# An antibody Fv against SepF, edit by edit

The target was the cell division protein SepF from Actinomycetes, possibly a single domain of it: MSSPVRLPAEQEPYREPAVEPSRTADINRIIFITPKTFNEARSIGENFRDGFPVIINLSFMEHDHARRVVDFASGLIFGLNGSIEKVDNGVFLLSPHNVRVTTEDKQRIAEGFYNQS

The starting antibody Fv was: VH: EVQLVQSGAEVKKPGASVKVSCKASGYTFPLEIIHWVRQAPGQGLEWIGGIDPEEGLTKYRQKFQGRVTMTADTSTSTVYMELSSLRSEDTAVYYCARRQPEIVGGSLFMALAVWGQGTLVTVSS VL: DVQVTQSPSSLSASVGDRVTITCRSSQSYDFPLLQAEYSWYLHKPGKAPQLLIYEASLRASGVPDRFSGSGSGTDFTLTISSLQPEDFATYYCMQEELGSLTFGQGTKVEIK

In silico complex, binder last:
């Protein structure tokens, strides 16, 4: 065996992963998605990856399809260090890393704003 | 204050249809999901289904699938439940209901706390 | 199909008695984000159902302290610590899951 080969450093090590301070979400920029099929989960992922909080309404989805969307969303949250919380039965708020939705805005969503897309 | 006001009592013959209305009022956005629940004499509460008024999406209990149709008119904040092919066992008081947000310890919870006054539907020959 | 079963179906009690009603669901949902919600209602003839307890244990606004709820998984309990004359009613538990509601059969509480 020859000398060990050192792989080139392709990326900065984690010396400065930015930990951004928490910020309040603008309610007018929350994305509302009522997926009808699992294939619509792509839009959830794209908007969430772009830094938008996403409300997903699964209340009218067949149970097994809703389960798969939740599994997808859970994986998305884990991978992007976000959070997910239930805001109504079958309705979930996905919050990106370091973004929070105020209690007042959650109340507006619960009072019927979450269906606006 | 959110209120749900339902249409008046109905008397129908077997085989007919009935359409009950439920009008929402108050500061809350009228697009919250509206559930319909009934109680026949001597029976318990029974969920019929629900409607998302904004999307027009519906989910019905399997027992009522094919006989119930829920619709909404968002311009008047009113939802409707139509039950067709009426039978005597459809005699009941029909309620509409919606959830109301509650904030407890910084967490949001939803409580199905807002109910209409009820609409008696009597099916008799 | 989810079934929700209450016990007992009826009971007689005196004013001041402690009353306990149980509710059991035929299904336990193991998905942390899809867990069913449980609530309790009071219903009197000619009146709309009245929410007593939501989220298994949270007392609704305006509901007296004598009403309490507990439980988890598939087994839930409503307790009335000191029954009052106005508590004559039929009590329902309700499961809410993914936009679907399922009521128990009801428990009629009669005063001796």

The modelled site on SepF included a helix bearing His63, Arg67 and Asp71, a loop around Phe60, a strand and loop spanning Lys86 to Asn89, and a second helix around Lys106. Everything said here about binding, structures and outcomes alike, comes from computed predictions rather than measurements.

Antibody residues are marked HC (heavy chain) or LC (light chain) and numbered sequentially along each chain; unmarked residues belong to SepF. Each step modified the template, the best design up to that point.

## The light chain loops

Step 1 combined LC glutamate 37 to aspartate with LC glutamate 96 to asparagine, and was inferior by the score. It shortened one acid and neutralized another, but neither this variant nor the start could be placed reliably on SepF, so contacts offered no explanation.

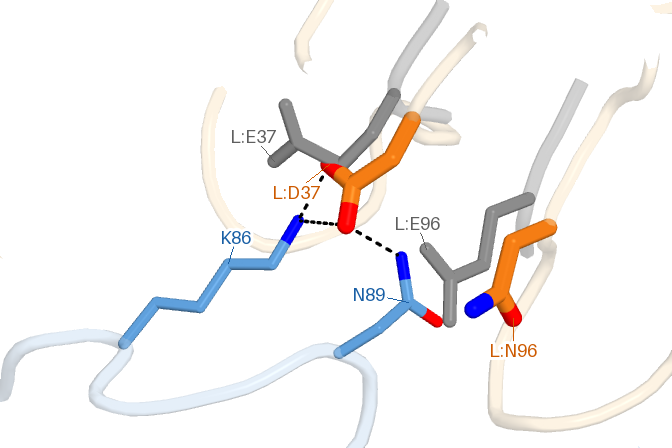
LC glutamate 37 to aspartate and LC glutamate 96 to asparagine, with old side chains gray, new ones orange, and SepF's Lys86 and Asn89 blue. Here and below, any dashes link polar atoms that lie close in one sampled model; the text goes by what most predictions agree on, which may be fewer bonds.

Step 2, LC serine 100 to leucine, left the score about level. The docking remained uncertain with this greasier side chain in CDR-L3, and the edit was dropped.

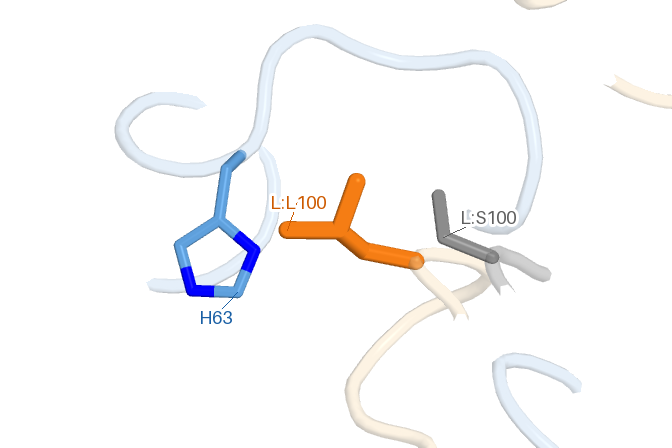
LC serine 100 to leucine, shown with His63.

The calculation strongly favored step 3, LC phenylalanine 31 to histidine, which became the template. The model now placed the antibody with confidence, with LC His31 of CDR-L1 resting against Arg67 and Val70 and hydrogen bonding to Asp71. Histidine keeps a flat ring but adds polar nitrogens, which probably suited this partly charged helix better than phenylalanine did.

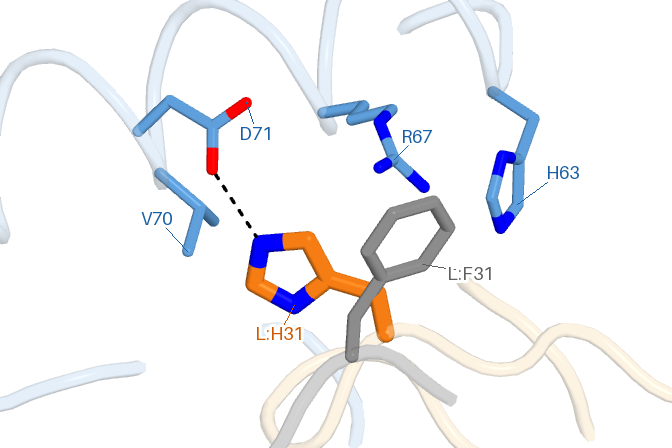
LC phenylalanine 31 to histidine, with His63, Arg67, Val70 and Asp71.

## Around Asp88, Phe60 and His63

Step 4, HC methionine 110 to tyrosine, was disfavored. This CDR-H3 methionine had touched Asp88 and Ala110, whereas tyrosine kept only Asp88. New backbone hydrogen bonds from LC Gln35 to Lys86 and LC Glu96 to Asn89 apparently did not compensate for a poorer fit.

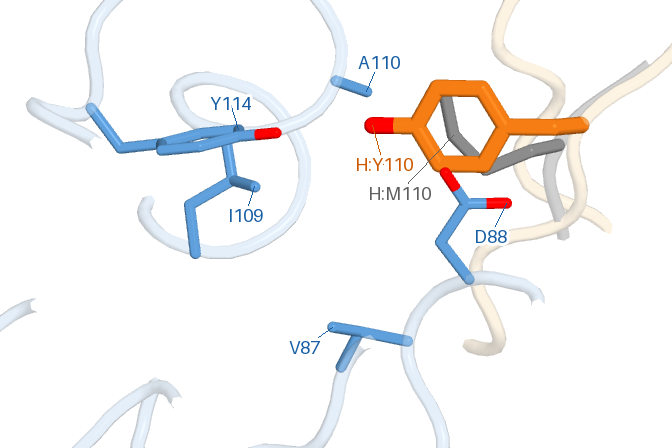
HC methionine 110 to tyrosine, with Val87, Asp88 and Ala110.

In step 5, HC threonine 58 to valine made little difference to the score and was not kept. Both similarly sized side chains only grazed Phe60, so the hydroxyl seemed unimportant.

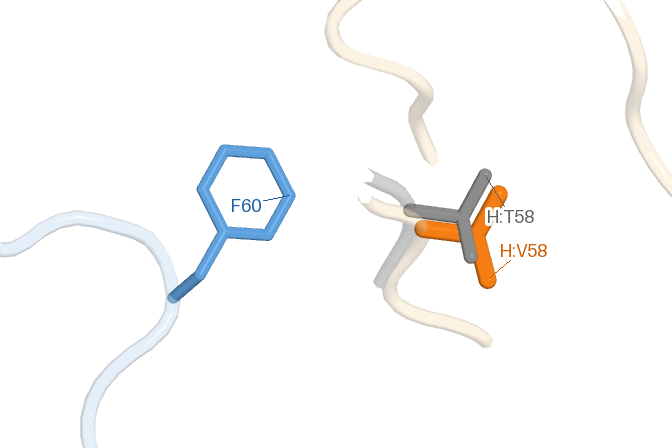
HC threonine 58 to valine, with Phe60.

Step 6, LC leucine 98 to phenylalanine, proved inferior by the score. The ring retained His63 and Ala66 but gave up leucine's contact with Leu58 and its backbone hydrogen bond to Asn89. LC Leu34 also lost Ala66, suggesting that the extra bulk disturbed neighboring packing.

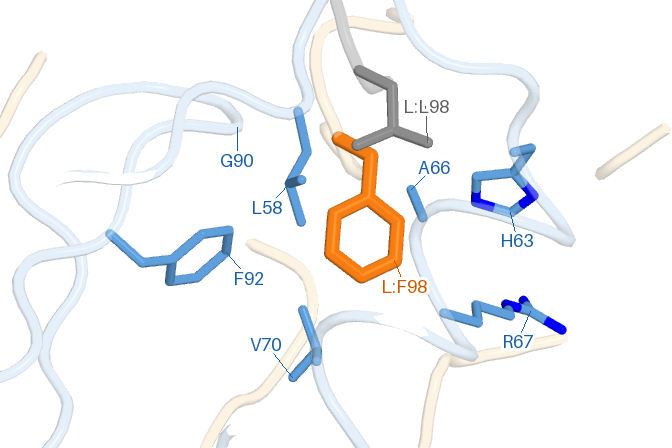
LC leucine 98 to phenylalanine, with Leu58, His63 and Ala66.

The calculation disfavored step 7, HC glycine 50 to tyrosine. Where glycine had hardly reached Phe60, tyrosine lay against it and hydrogen bonded to the Ser59 backbone. However, HC Ile33 lost Phe60, and LC Glu96 came near the similarly charged Asp88. The rearrangement may have cost more than the added contacts returned.

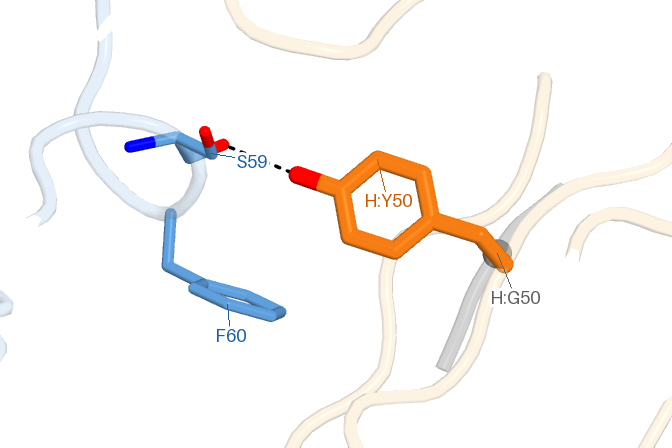
HC glycine 50 to tyrosine, with Ser59 and Phe60.

## The Lys86 strand and the helices

Step 8, LC glutamate 37 to aspartate alone, was superior by the score and became the template. The shorter acid preserved the salt bridge to Lys86 and hydrogen bond to Asn89, although it sat near Asp88. Elsewhere, HC Pro30 gained Phe32, HC Ile103 traded Thr103 for Lys106, and the HC Gly106 backbone bonded to Lys106. Shortening the side chain may have let the heavy chain settle better. Step 1 had included this edit, but alongside another and on a different template.

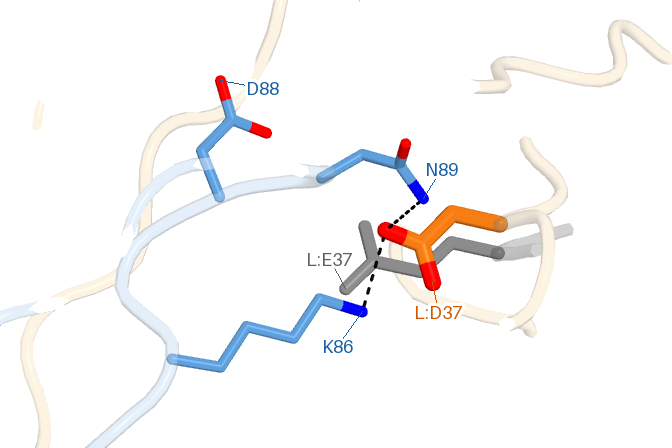
LC glutamate 37 to aspartate, with Lys86, Asp88 and Asn89.

Step 9 paired HC proline 101 to tryptophan with LC leucine 34 to glutamate, and was disfavored. Tryptophan reached Phe32, Ile55, Val87 and Ile109 but left Phe113 and Tyr114. Glutamate exchanged hydrophobic contacts with Ala66, Val70 and Phe92 for an Arg67 salt bridge and a His63 hydrogen bond. The links from LC Glu55 to Lys86 and LC Asp37 to Asn89 also suffered, losing a salt bridge and a hydrogen bond respectively. Neither edit could be blamed alone.

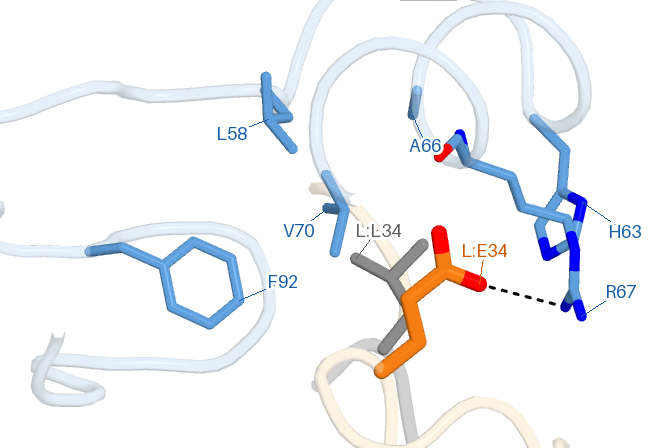
LC leucine 34 to glutamate, with His63, Ala66, Arg67, Val70 and Phe92.

Step 10 repeated HC methionine 110 to tyrosine on the newer template, with an inferior score. This time tyrosine touched Ala110, but the Phe113 contact and a backbone hydrogen bond with Val87 disappeared, and HC Ile103 slipped off Lys106 and Gln107. Together, the two attempts suggested that flexible methionine fitted here more easily than a rigid ring.

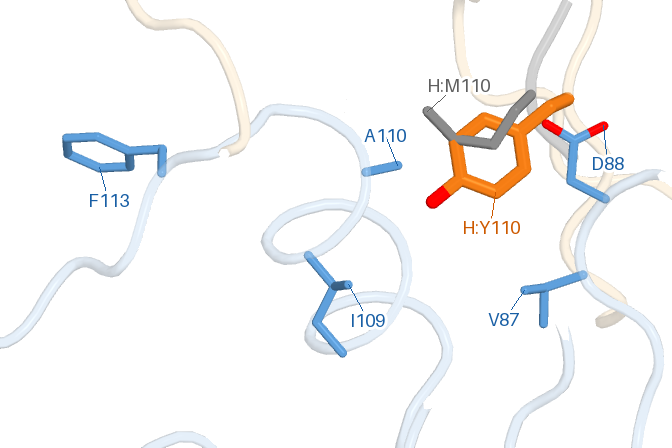
HC methionine 110 to tyrosine, with Val87, Asp88, Ala110 and Phe113.

The calculation was indifferent to step 11, HC serine 107 to arginine. Serine had only brushed Glu85 and Lys106, while arginine hydrogen bonded to the Lys86 backbone. HC Ile103 meanwhile lost Gln107, and the template stood.

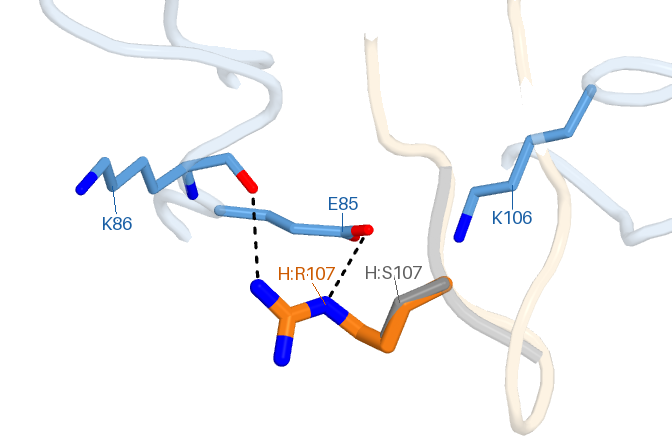
HC serine 107 to arginine, with Glu85, Lys86 and Lys106.

Step 12, HC threonine 28 to asparagine plus LC aspartate 37 to glutamate, was inferior by the score. Asparagine turned glancing contacts into packing against Gly112 and Gln116, with a hydrogen bond to the Gly112 backbone. Glutamate kept the Lys86 salt bridge but lost the Asn89 hydrogen bond, and the heavy chain contacts gained in step 8 vanished. That made the reversal the likelier cause, though asparagine was never tested alone.

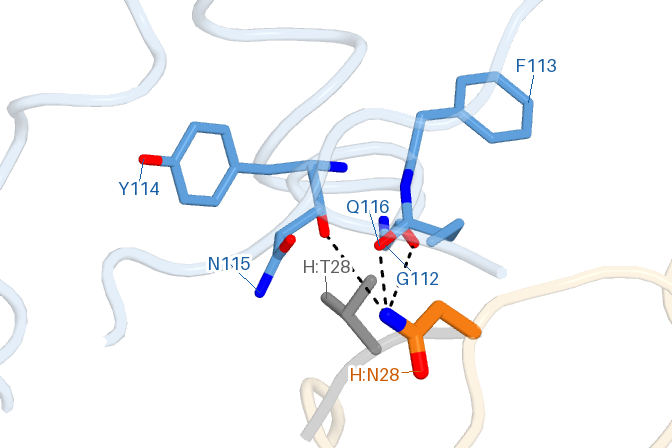
HC threonine 28 to asparagine, with Gly112, Phe113 and Gln116.

Step 13 joined HC arginine 99 to lysine with LC glutamate 97 to tyrosine; the calculation favored the pair, and both entered the template. Lysine maintained the packing and salt bridge with Asp88. Tyrosine kept the hydrogen bond to His63 and added packing against it, while LC Leu98 let go of that residue. An aromatic partner for histidine was a plausible gain, but the two edits were never separated.

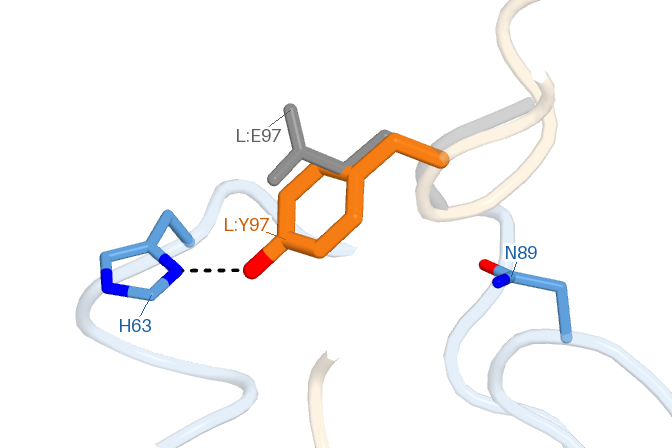
LC glutamate 97 to tyrosine, with His63 and Asn89.

## The Phe60 loop and the heavy chain rim

Step 14, HC isoleucine 33 to threonine, roughly tied with the template and was not retained. The smaller branched side chain still met Phe60. HC Met110 gained a backbone bond with Val87, perhaps balancing the loss of HC Lys59's bond to Ser59 and LC His31's contact with Val70.

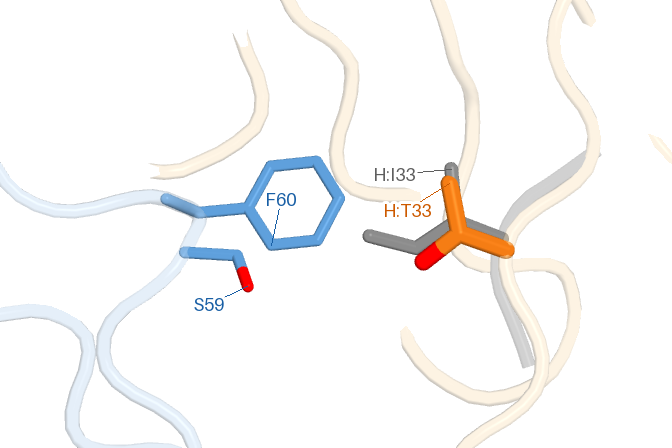
HC isoleucine 33 to threonine, with Ser59 and Phe60.

In step 15, HC isoleucine 33 to threonine together with HC serine 107 to arginine was neither favored nor disfavored. Threonine held Phe60 and arginine reached the Lys86 backbone, as each had separately. Combining them revealed no hidden benefit, and neither was kept.

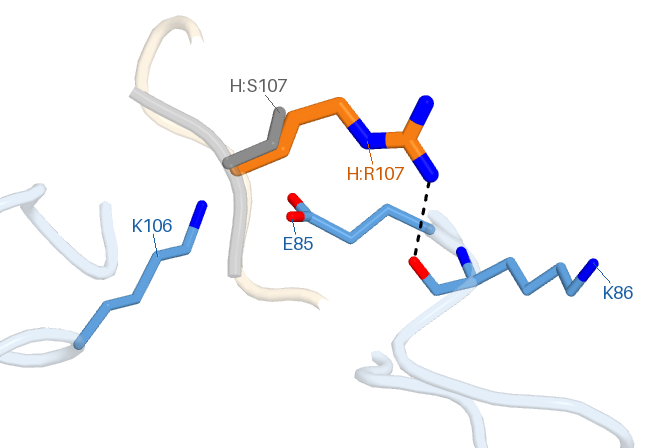
HC serine 107 to arginine, shown with Glu85, Lys86 and Lys106.

Step 16, HC lysine 59 to serine with HC serine 107 to arginine, scored much like the template, which stayed. Serine retained contact with Phe60 but lost the hydrogen bond to the Ser59 backbone, while arginine again bonded to the Lys86 backbone. Neither bond appeared decisive.

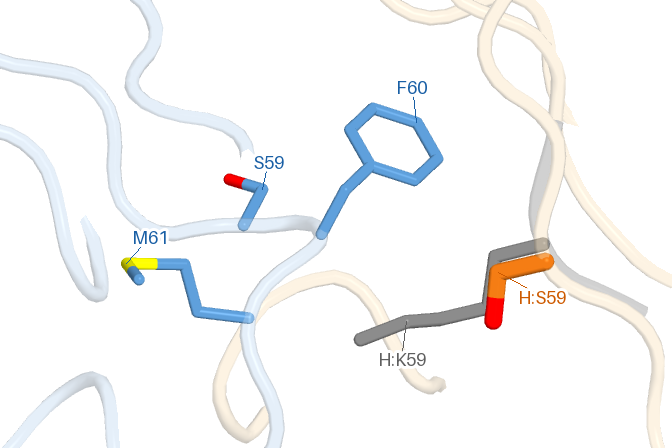
HC lysine 59 to serine, with SepF's Ser59, Phe60 and Met61.

For step 17, HC glycine 26 to lysine and HC leucine 108 to valine left the score essentially unchanged and were set aside. Lysine reached Phe113 from a position with no lasting contact before, while valine kept Lys106 but lost Val87. The gains and losses may have cancelled.

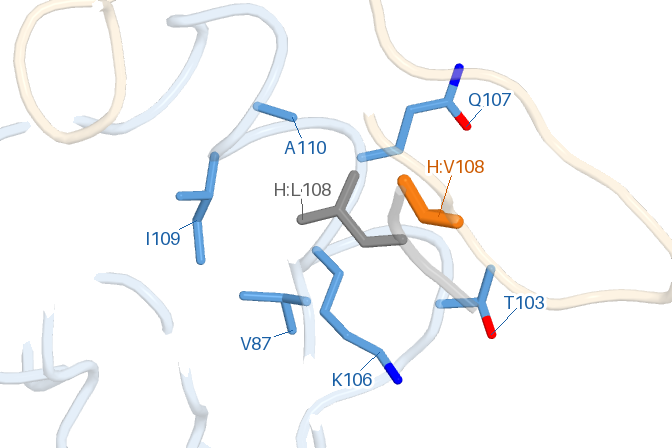
HC leucine 108 to valine, with Val87, Thr103 and Lys106.

## The whole interface

The best design, from step 13, was far superior to the start by the score and had a confidently predicted interface. It carried LC His31, LC Asp37, LC Tyr97 and HC Lys99.

Its sequence was: VH: EVQLVQSGAEVKKPGASVKVSCKASGYTFPLEIIHWVRQAPGQGLEWIGGIDPEEGLTKYRQKFQGRVTMTADTSTSTVYMELSSLRSEDTAVYYCARKQPEIVGGSLFMALAVWGQGTLVTVSS VL: DVQVTQSPSSLSASVGDRVTITCRSSQSYDHPLLQADYSWYLHKPGKAPQLLIYEASLRASGVPDRFSGSGSGTDFTLTISSLQPEDFATYYCMQEYLGSLTFGQGTKVEIK

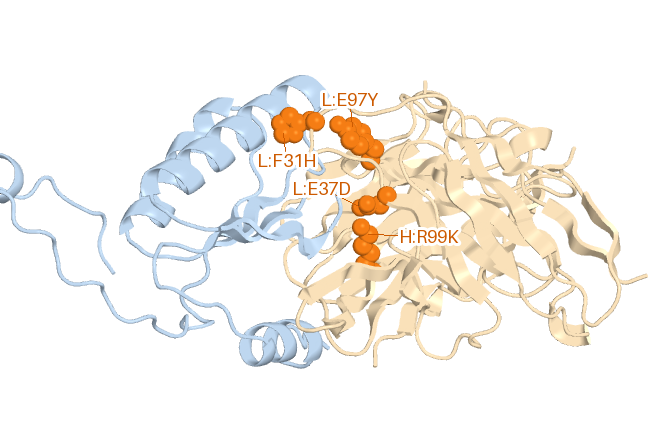
The final complex, with SepF pale blue, the antibody pale orange, and side chains that differ from the start as orange spheres.

Along the His63 helix, the predictions favored a ring able to hydrogen bond at LC 31, the edit with the largest effect, accompanied by leucines at LC 34 and LC 98. From Lys86 to Asn89, they favored a short acid at LC 37 and flexible methionine at HC 110. Lysine at HC 99 facing Asp88 and tyrosine at LC 97 facing His63 were favored as a pair. Heavy chain packing around Phe60 and Lys106 completed the modelled interface and tolerated some smaller side chains.

The predictions argued against large aromatics at HC 50, HC 110 and LC 98, and against combining tryptophan at HC 101 with glutamate at LC 34. An extra hydrogen bond from HC 107 brought no evident benefit. Overall, they favored side chains that matched the local chemistry of SepF while leaving room for their neighbors.